# Editing a minibinder against an Anaplasma cytidylyltransferase

The target was 2-C-methyl-D-erythritol 4-phosphate cytidylyltransferase from Anaplasma.

Target sequence: MMPLFVVLIVAAGESRRLGNKNQLKQYLRIQRHSVLAHTITQMVTSFVHSVKVVIGQGQDAFYEHSLLSLPKKVTDLLIPPVYGGARRQDSVRIGLESIEHINPEFVIIHDACRPFASLPSADVITYHLRDHAGIVPVLQPSDTISRVENSVIMEEIAKDSVRIVQTPQIYRYKDILRCHKEVYSTDPEKYFSDESSVMVACGMSVITTEGDYNNFKITTAEDVTRAELYMQHMGS

Starting binder: SRLEELFERFDAGEDPEDIADEYDDGDIDLFADHQQEVYFEQEIYEDLGDEENLEEAERYSEQLYEIFALLVRRFKRR

In silico complex, binder last:
């Protein structure tokens, strides 16, 4: 009766990097644990069946080190990782294909660098995904948004017409798997920044939910400082 | 410093296994922490457009990772 949920954590990085520098951001450490370790822990909820991590080539030692700090109740849900591809969308496609034998009803696709995210309840997810193929958390921009060309302000973009997209994003597994395979076979060069854009390209309905400003990406020294302060505040 | 000596030994062509022998399980986090320091230095060099120091930081990052990976593998064998 309970639908089967698998979490897919994307920890492979993008091919735009200069070889070595940006492969470490999911392995930056806060309070003596990697960002990835925090993210894995946060995604292990009462209804999650298993967790699949997509890792970068040559980063196995960082991944294995991250697991050393995790309790057994978390590591029991981790299935063997897979290596990602050149683009985030390739890593997600590879990850989705790697769990085909599990055939979950729902897949939760999440960035490795977002350790503070929360999942809706299984009942809320099931309710929304009766009529929609996906759920995406979003934020309304708080500042003015302008289109800019060559450092010149061109026009204001209406804030009601835009949202900042976060993860975890939740999809019916068979739909997102089919869409990823379809876009890859039809136009393998086409770029997609996230799975909601893949789904829309396939004509699938994706709704939004309220995101969380505390669900930020950790990529810089300032982000690590913010993360440490956030955790101290929550722990007191 | 120990890390300056590590980089000098790499530059001299020493076997990474011999370098790793001077560290133990308690040093694994040291390497992870220093990788993080180098990561933030790379951010600075990228922002400044300092390609020479960026290339040097990339080299240090690779050397640190090589020893880190050996130490993690040795720990798991136990």
């Amino acid at each position: 009766m309970m639908p089967l949920f698998v979490v897919l954590i994307v920890a492979a990085g993008e091919s735009r990097r200069l070889g070595n520098k940006n492969q470490l951001k999911q392995y930056l450490r806060i309070q003596r644990h990697s960002v990835l370790a925090h993210t894995i822990t946060q995604m292990v909820t009462s209804f999650v069946h298993s967790v699949k991590v997509v890792i970068g080539q040559g980063q196995d030692a960082f991944y294995e080190h991250s697991l050393l700090s995790l309790p057994k109740k978390v590591t029991d849900l981790l299935i063997p990782p897979v290596y990602g591809g050149a683009r985030r969308q390739d890593s997600v496609r590879i990850g989705l294909e790697s769990i085909e034998h599990i055939n979950p009803e729902f897949v939760i696709i999440h960035d490795a660098c977002r350790p503070f995210a929360s999942l809706p309840s299984a009942d809320v997810i099931t309710y929304h995904l009766r009529d929609h193929a996906g759920i995406v958390p979003v934020l309304q921009p708080s500042d003015t948004i302008s289109r800019v060309e060559n450092s010149v302000i061109m026009e204001e973009i209406a804030k009601d017409s835009v949202r900042i997209v976060q993860t975890p994003q939740i999809y019916r597994y068979k739909d997102i798997l089919r869409c990823h395979k379809e876009v890859y076979s039809t136009d393998p060069e086409k770029y997609f920044s996230d799975e909601s854009s893949v789904m829309v390209a396939c004509g699938m309905s994706v709704i939004t939910t309220e995101g969380d400003y505390n669900n930020f990406k950790i990529t810089t020294a300032e982000d690590v400082t913010r993360a440490e302060l956030y955790m101290q505040h929550m722990g007191s | 410093s120990r890390l300056e000596e590590l980089f000098e030994r790499f530059d001299a062509g020493e076997d990474p296994e011999d370098i790793a022998d001077e560290y133990d399980d308690g040093d694994i986090d040291l390497f992870a922490d220093h990788q993080q320091e180098v990561y933030f230095e790379q951010e600075i060099y990228e922002d400044l457009g300092d390609e020479e120091n960026l290339e040097e930081a990339e080299r240090y990052s690779e050397q640190l990772y090589e020893i880190f990976a050996l130490l993690v593998r040795r720990f798991k064998r136990r």

All structures and effects on binding described here were predicted by computer, and none was measured.

## Where binder helices 3 and 4 meet the target's loops

The first variant was p.Gln36Trp + p.Tyr65His. Binder Gln36, in helix 3, had rested against target Leu28 and hydrogen-bonded to the backbone of Arg29. Binder Tyr65, in helix 4, had covered target Gly58, Gln59, Ala61 and Phe62, with hydrogen bonds to the backbone of Gly58, Asp60 and Ala61. The pair was expected to reduce affinity and was dropped. The binder moved, with Trp36 meeting target Leu24, Lys25, Tyr27 and Leu28, and the new histidine retaining only Phe62. Both positions lost their hydrogen bonds, a plausible cost that could not be assigned to either edit alone.

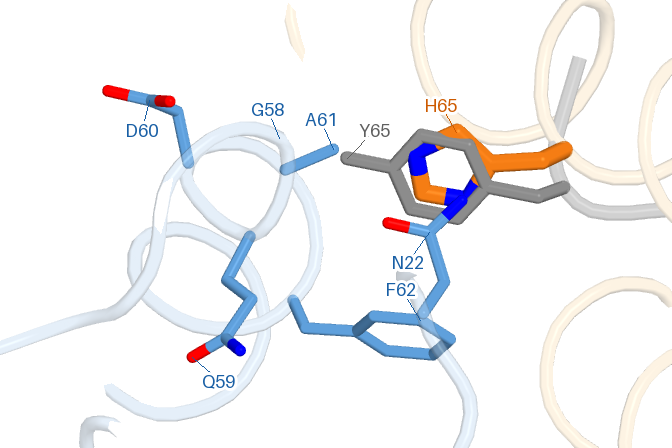
The p.Tyr65His edit near target Gly58 to Phe62, with the old side chain in gray, the new one in orange and target residues in blue. Only one of the repeated predictions is pictured each time, with dashes for its possible hydrogen bonds; some don't hold up in repeat predictions, and the text doesn't count them.

Next came p.Arg2Glu + p.Glu58Gln. Binder Arg2, in helix 1, had no lasting contact with the target, while Glu58, in helix 4, touched target Asn20. This variant was predicted to bind more tightly and became the parent sequence. Glu2 stayed clear of the target, Gln58 lay against target Gly19, and binder Tyr65 lost its hydrogen bond to target Asp60 and its side-chain packing with Gly58. These contacts did not explain the gain, and the edits were never separated.

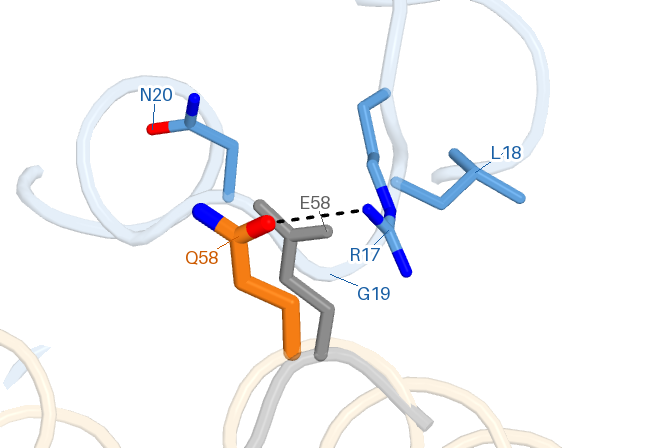
The p.Glu58Gln edit beside target Arg17, Leu18, Gly19 and Asn20.

In p.Glu43His + p.Ala69Gln, the binder's helix 3 glutamate had touched target Thr220 and hydrogen-bonded to the backbone of Ala221, and its helix 4 alanine had just grazed target Ala61. The result was a predicted loss, so the parent sequence stayed. The binder settled differently, bringing His43 to target Lys21 and Asn22, while Gln69 pressed against Ala61. Either the missing hydrogen bond or the added bulk at position 69 may have been responsible.

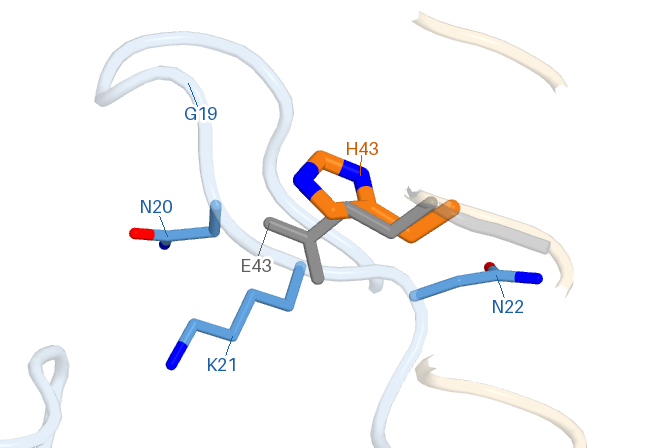
The p.Glu43His edit near target Gly19 to Asn22, with the earlier binder superimposed on the new pose.

## Along binder helix 4

The edit p.Tyr65Arg replaced a binder ring that lay against target Ala61 and Phe62 and hydrogen-bonded to the backbone of Gly58 and Ala61. It was computed to be strongly unfavorable. In a repositioned complex, the arginine kept the Gly58 bond and the Phe62 contact but lost Ala61 altogether. A flexible, charged chain was probably a poor substitute for a flat ring that could cover a nonpolar surface while presenting a hydroxyl to the backbone.

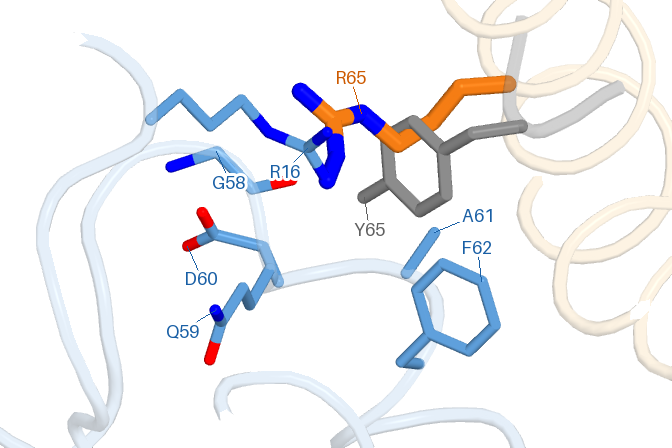
The p.Tyr65Arg edit with target Arg16 and Gly58 to Phe62.

One position along, p.Glu66Arg reversed the charge of a binder residue with no consistent partner on the target. Predicted affinity was essentially unchanged, and the edit was not kept. Arg66 found no partner either. The binder did move, with Gln36 trading its hydrogen bond from the backbone of target Arg29 to that of Leu24, which suggested that helix 3 had two comparable ways to sit.

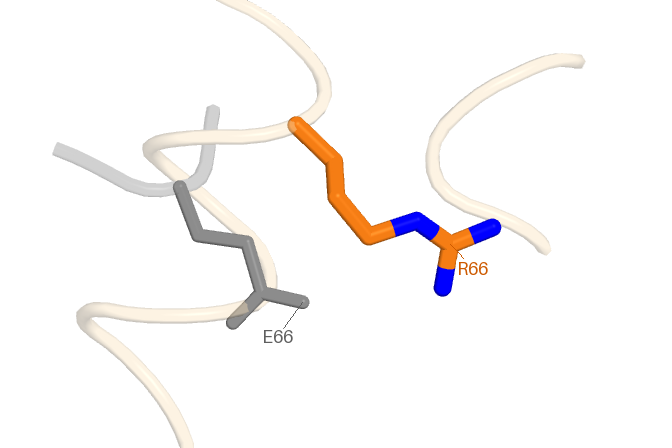
The p.Glu66Arg edit, with no target residue near enough to draw.

The variant p.Phe40Trp + p.Tyr65Trp enlarged two binder rings: Phe40, which touched target Leu28 and Ala221, and Tyr65, which sat on Ala61 and Phe62. A large predicted loss followed. Trp40 kept its partners and added target Val224, whereas Trp65 met Leu18 and Phe62 and made neither backbone hydrogen bond. Position 65 was the likelier culprit, since tryptophan lacks tyrosine's hydroxyl, although this pairing could not prove it.

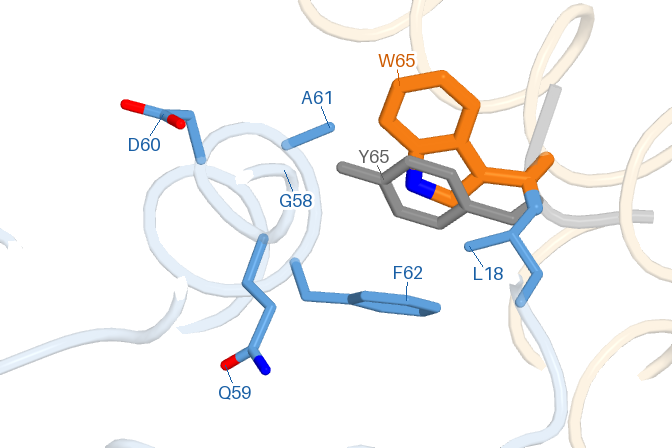
The p.Tyr65Trp edit with target Leu18 and Gly58 to Phe62.

With p.Glu55Arg, the charge was reversed at another helix 4 position that did not engage the target. The change was computed to be neutral, and the parent sequence was retained. Arg55 also stayed out of the interface, which probably left its charge with little to act on.

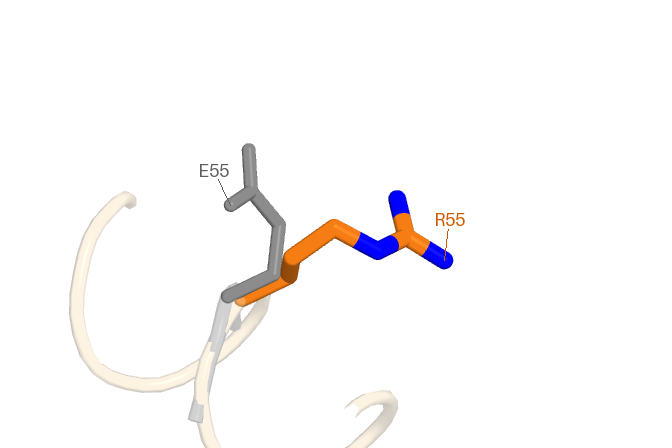
The p.Glu55Arg edit, with the earlier binder superimposed on the new pose and no target residue within drawing range.

## The edges of the interface

The edit p.Ile28Val trimmed a methylene group from a binder helix 3 residue that leaned on target His65. It was expected to enhance affinity and joined the parent sequence. Val28 still touched His65, but the binder resettled. Its Gln36 now hydrogen-bonded to the backbone of target Leu24 instead of Arg29 and lay against Leu24 and Phe62, while its Tyr39 and Phe40 left target Leu28. The smaller side chain may have eased this seating, though a similar movement with p.Glu66Arg had brought no predicted gain.

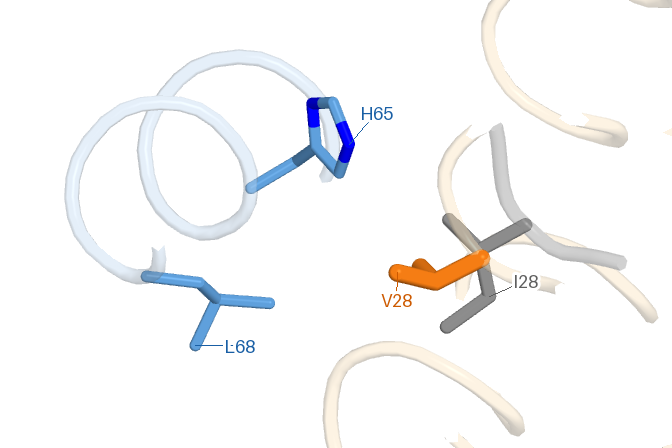
The p.Ile28Val edit beside target His65 and Leu68.

Farther along helix 3, p.Gln42Met altered a binder residue that only brushed target Gly19, Asn20 and Lys21. Binding was predicted to stay about level, and the edit was set aside. Met42 lay against Lys21, and binder Tyr39 picked up target Asn20. Extra contact with this polar, probably flexible loop seemed to be worth little.

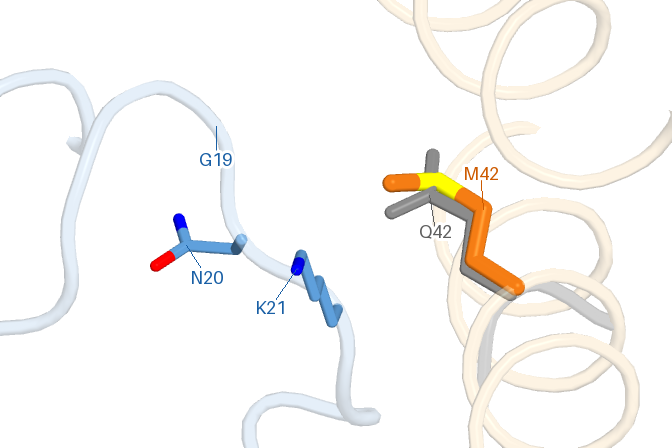
The p.Gln42Met edit beside target Gly19, Asn20 and Lys21.

The edit p.Gln58Lys put a positive charge on binder position 58, which by now had no persistent contact with the target. It brought neither a predicted gain nor a loss and was not carried forward. The lysine likewise remained unengaged, so it presumably had little influence. Elsewhere, the backbone of binder Gln36 gained a hydrogen bond to target Gln23.

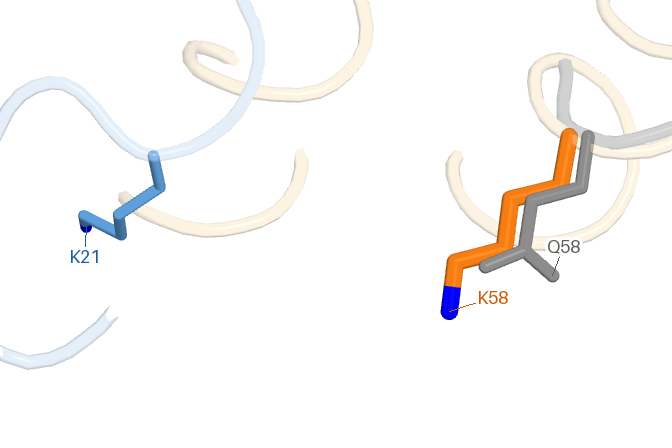
The p.Gln58Lys edit near target Lys21.

## Facing the target helix from Asp60 to Leu68

In p.Ala32Lys + p.Tyr65Leu, binder Ala32 had sat just within reach of target Phe62 and His65, and binder Tyr65 had held Gly58, Ala61 and Phe62. The variant was predicted to bind far more weakly. The complex could not be modelled reliably, so no new contacts could be read. Leucine cannot make tyrosine's side-chain hydrogen bonds, and lysine may have been too large for the alanine's space; either could have contributed.

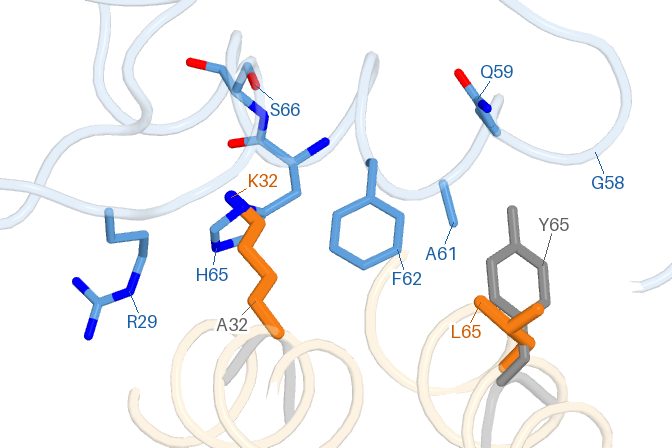
The p.Ala32Lys + p.Tyr65Leu variant laid onto the parent's pose, near target Arg29, Gly58, Gln59, Ala61, Phe62, His65 and Ser66.

The variant p.Gln42Met + p.Phe75Val revisited binder Gln42, at the fringe of target Gly19 to Lys21, and shrank binder Phe75, which lay on target Leu68. This combination was expected to reduce affinity sharply. Met42 made no lasting contact, Val75 still reached Leu68, and binder Gln36 and Tyr39 lost some of their packing. Because p.Gln42Met alone had been neutral, p.Phe75Val was the probable cause, with valine likely covering too little of the leucine.

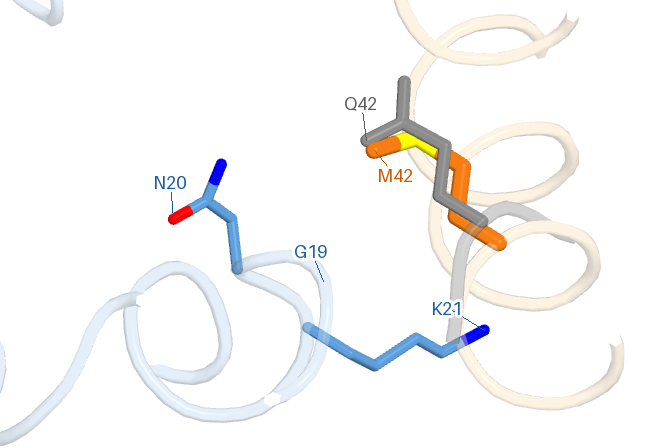
The p.Gln42Met edit in this paired variant, with target Gly19, Asn20 and Lys21.

Binder Val72, nestled against target Glu64 and His65, was the site of p.Val72Glu. The predicted loss was large, and no dependable placement of the binder emerged. The edit would have partly buried a carboxylate beside the negative charge of target Glu64, so repulsion and the cost of shedding water were reasonable explanations.

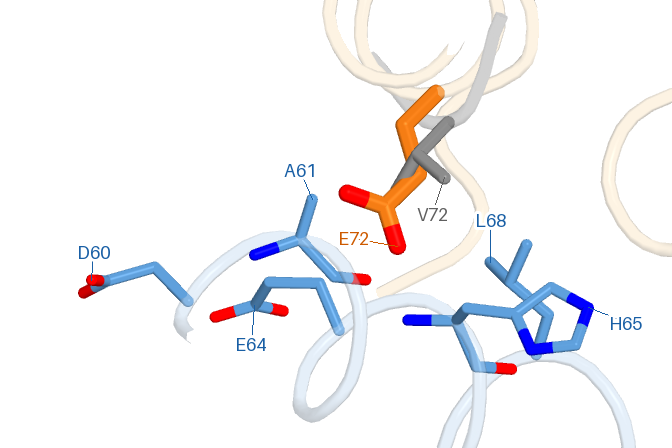
The p.Val72Glu variant laid onto the parent's pose, near target Asp60, Ala61, Glu64, His65 and Leu68.

## Binder helix 3 between target Phe62 and the Lys21 loop

The edit p.Gln35Ser shortened a binder side chain that rested on target Phe62. It was computed to be unfavorable and was discarded. Ser35 still touched Phe62, and binder Glu43 gained target Lys21, but binder Tyr39 lost Asn22. The longer glutamine probably covered the aromatic ring more fully.

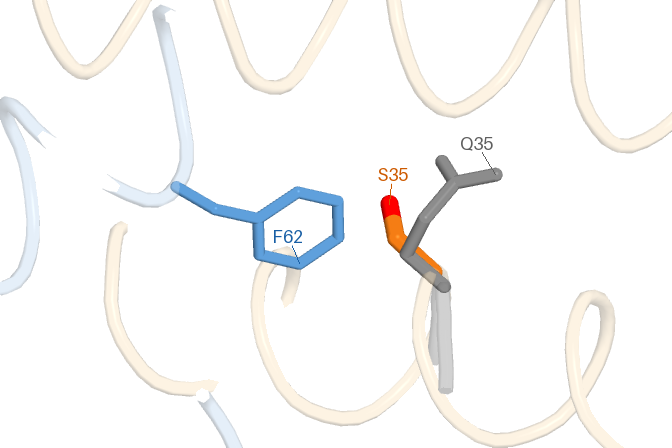
The p.Gln35Ser edit beside target Phe62.

Two neighboring binder rings changed in p.Tyr39His + p.Phe40Asn. Tyr39 had spanned target Lys21, Asn22, Gln23, Leu24 and Phe62, and Phe40 had touched Gln23. Much weaker binding was predicted. His39 kept only Leu24, Asn40 fell out of contact, and binder Gln36 lost its hold on target Leu24 and Phe62. New salt bridges, from binder Glu43 to target Lys25 and binder Glu46 to target Lys21, apparently could not make up for the lost packing.

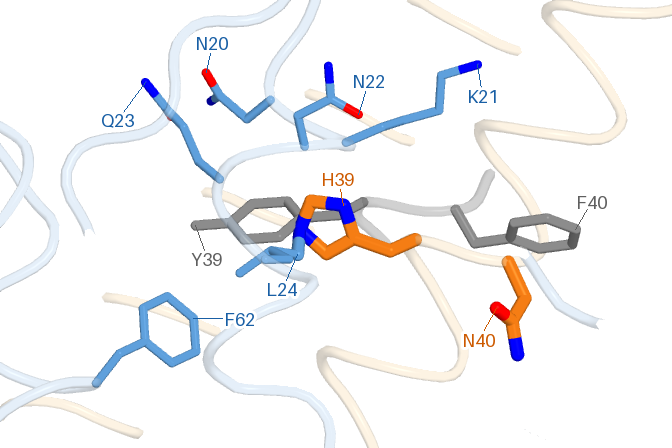
The p.Tyr39His + p.Phe40Asn edits with target Asn20 to Leu24 and Phe62.

The edit p.Tyr39His was then made alone, replacing the same ring between the target loop and Phe62 while leaving binder Phe40 intact. It too was computed to be strongly unfavorable. His39 reached only target Leu24 and Leu28, and binder Gln36 let go of Leu24 and Phe62, returning its hydrogen bond to Arg29. This edit was therefore sufficient for a large predicted loss, probably because the smaller, more polar ring could not bridge the two surfaces. The effect of p.Phe40Asn remained unknown.

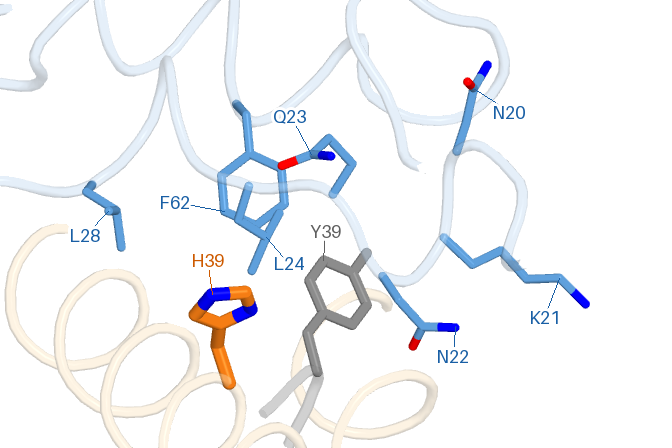
The p.Tyr39His edit with target Asn20 to Leu24, Leu28 and Phe62.

## The interface as a whole

The best design carried p.Arg2Glu + p.Ile28Val + p.Glu58Gln. It was predicted to bind more tightly than the starting binder, and its interface was modelled with confidence.

Final binder: SELEELFERFDAGEDPEDIADEYDDGDVDLFADHQQEVYFEQEIYEDLGDEENLEEAQRYSEQLYEIFALLVRRFKRR

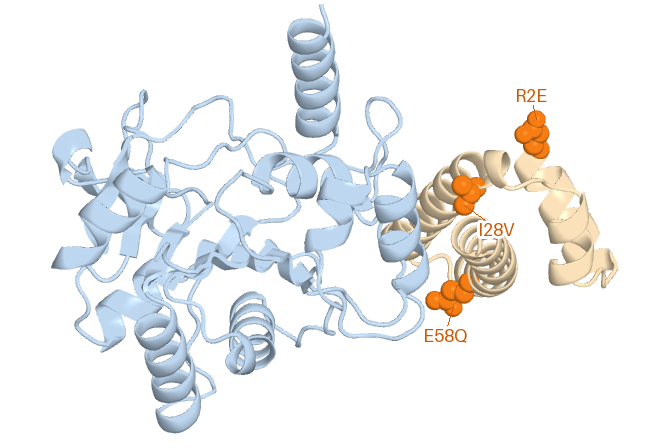
The final complex, with the target in pale blue, the binder in pale orange and the side chains that differ from the start as orange spheres.

The predictions favored a binder that surrounded target Phe62 from helices 3 and 4. Tyrosine was preferred at binder position 39, linking Phe62 to the Lys21 to Leu24 loop, and at position 65, combining ring packing with hydrogen bonds to the target backbone. Every variant that replaced either tyrosine was predicted to bind more weakly. Glutamine outperformed serine at binder position 35, and binder Gln36 supplied a further backbone hydrogen bond.

Along the target helix, the predictions favored nonpolar side chains of suitable size: valine over isoleucine at binder position 28, valine over glutamate at 72, and probably a large ring at 75. Binder Phe68 and the salt bridges from binder Asp29 and Asp33 to target Arg29, and from binder Lys76 to target Glu64, were present in both the starting and final designs but were never tested.

The edits tried singly at binder positions 42, 55, 58 and 66 made little predicted difference. The changes to avoid, by these predictions, were placing an acid against target Glu64, shrinking the side chains that covered target Phe62 and Leu68, and giving up aromatic packing even when new salt bridges appeared at the rim.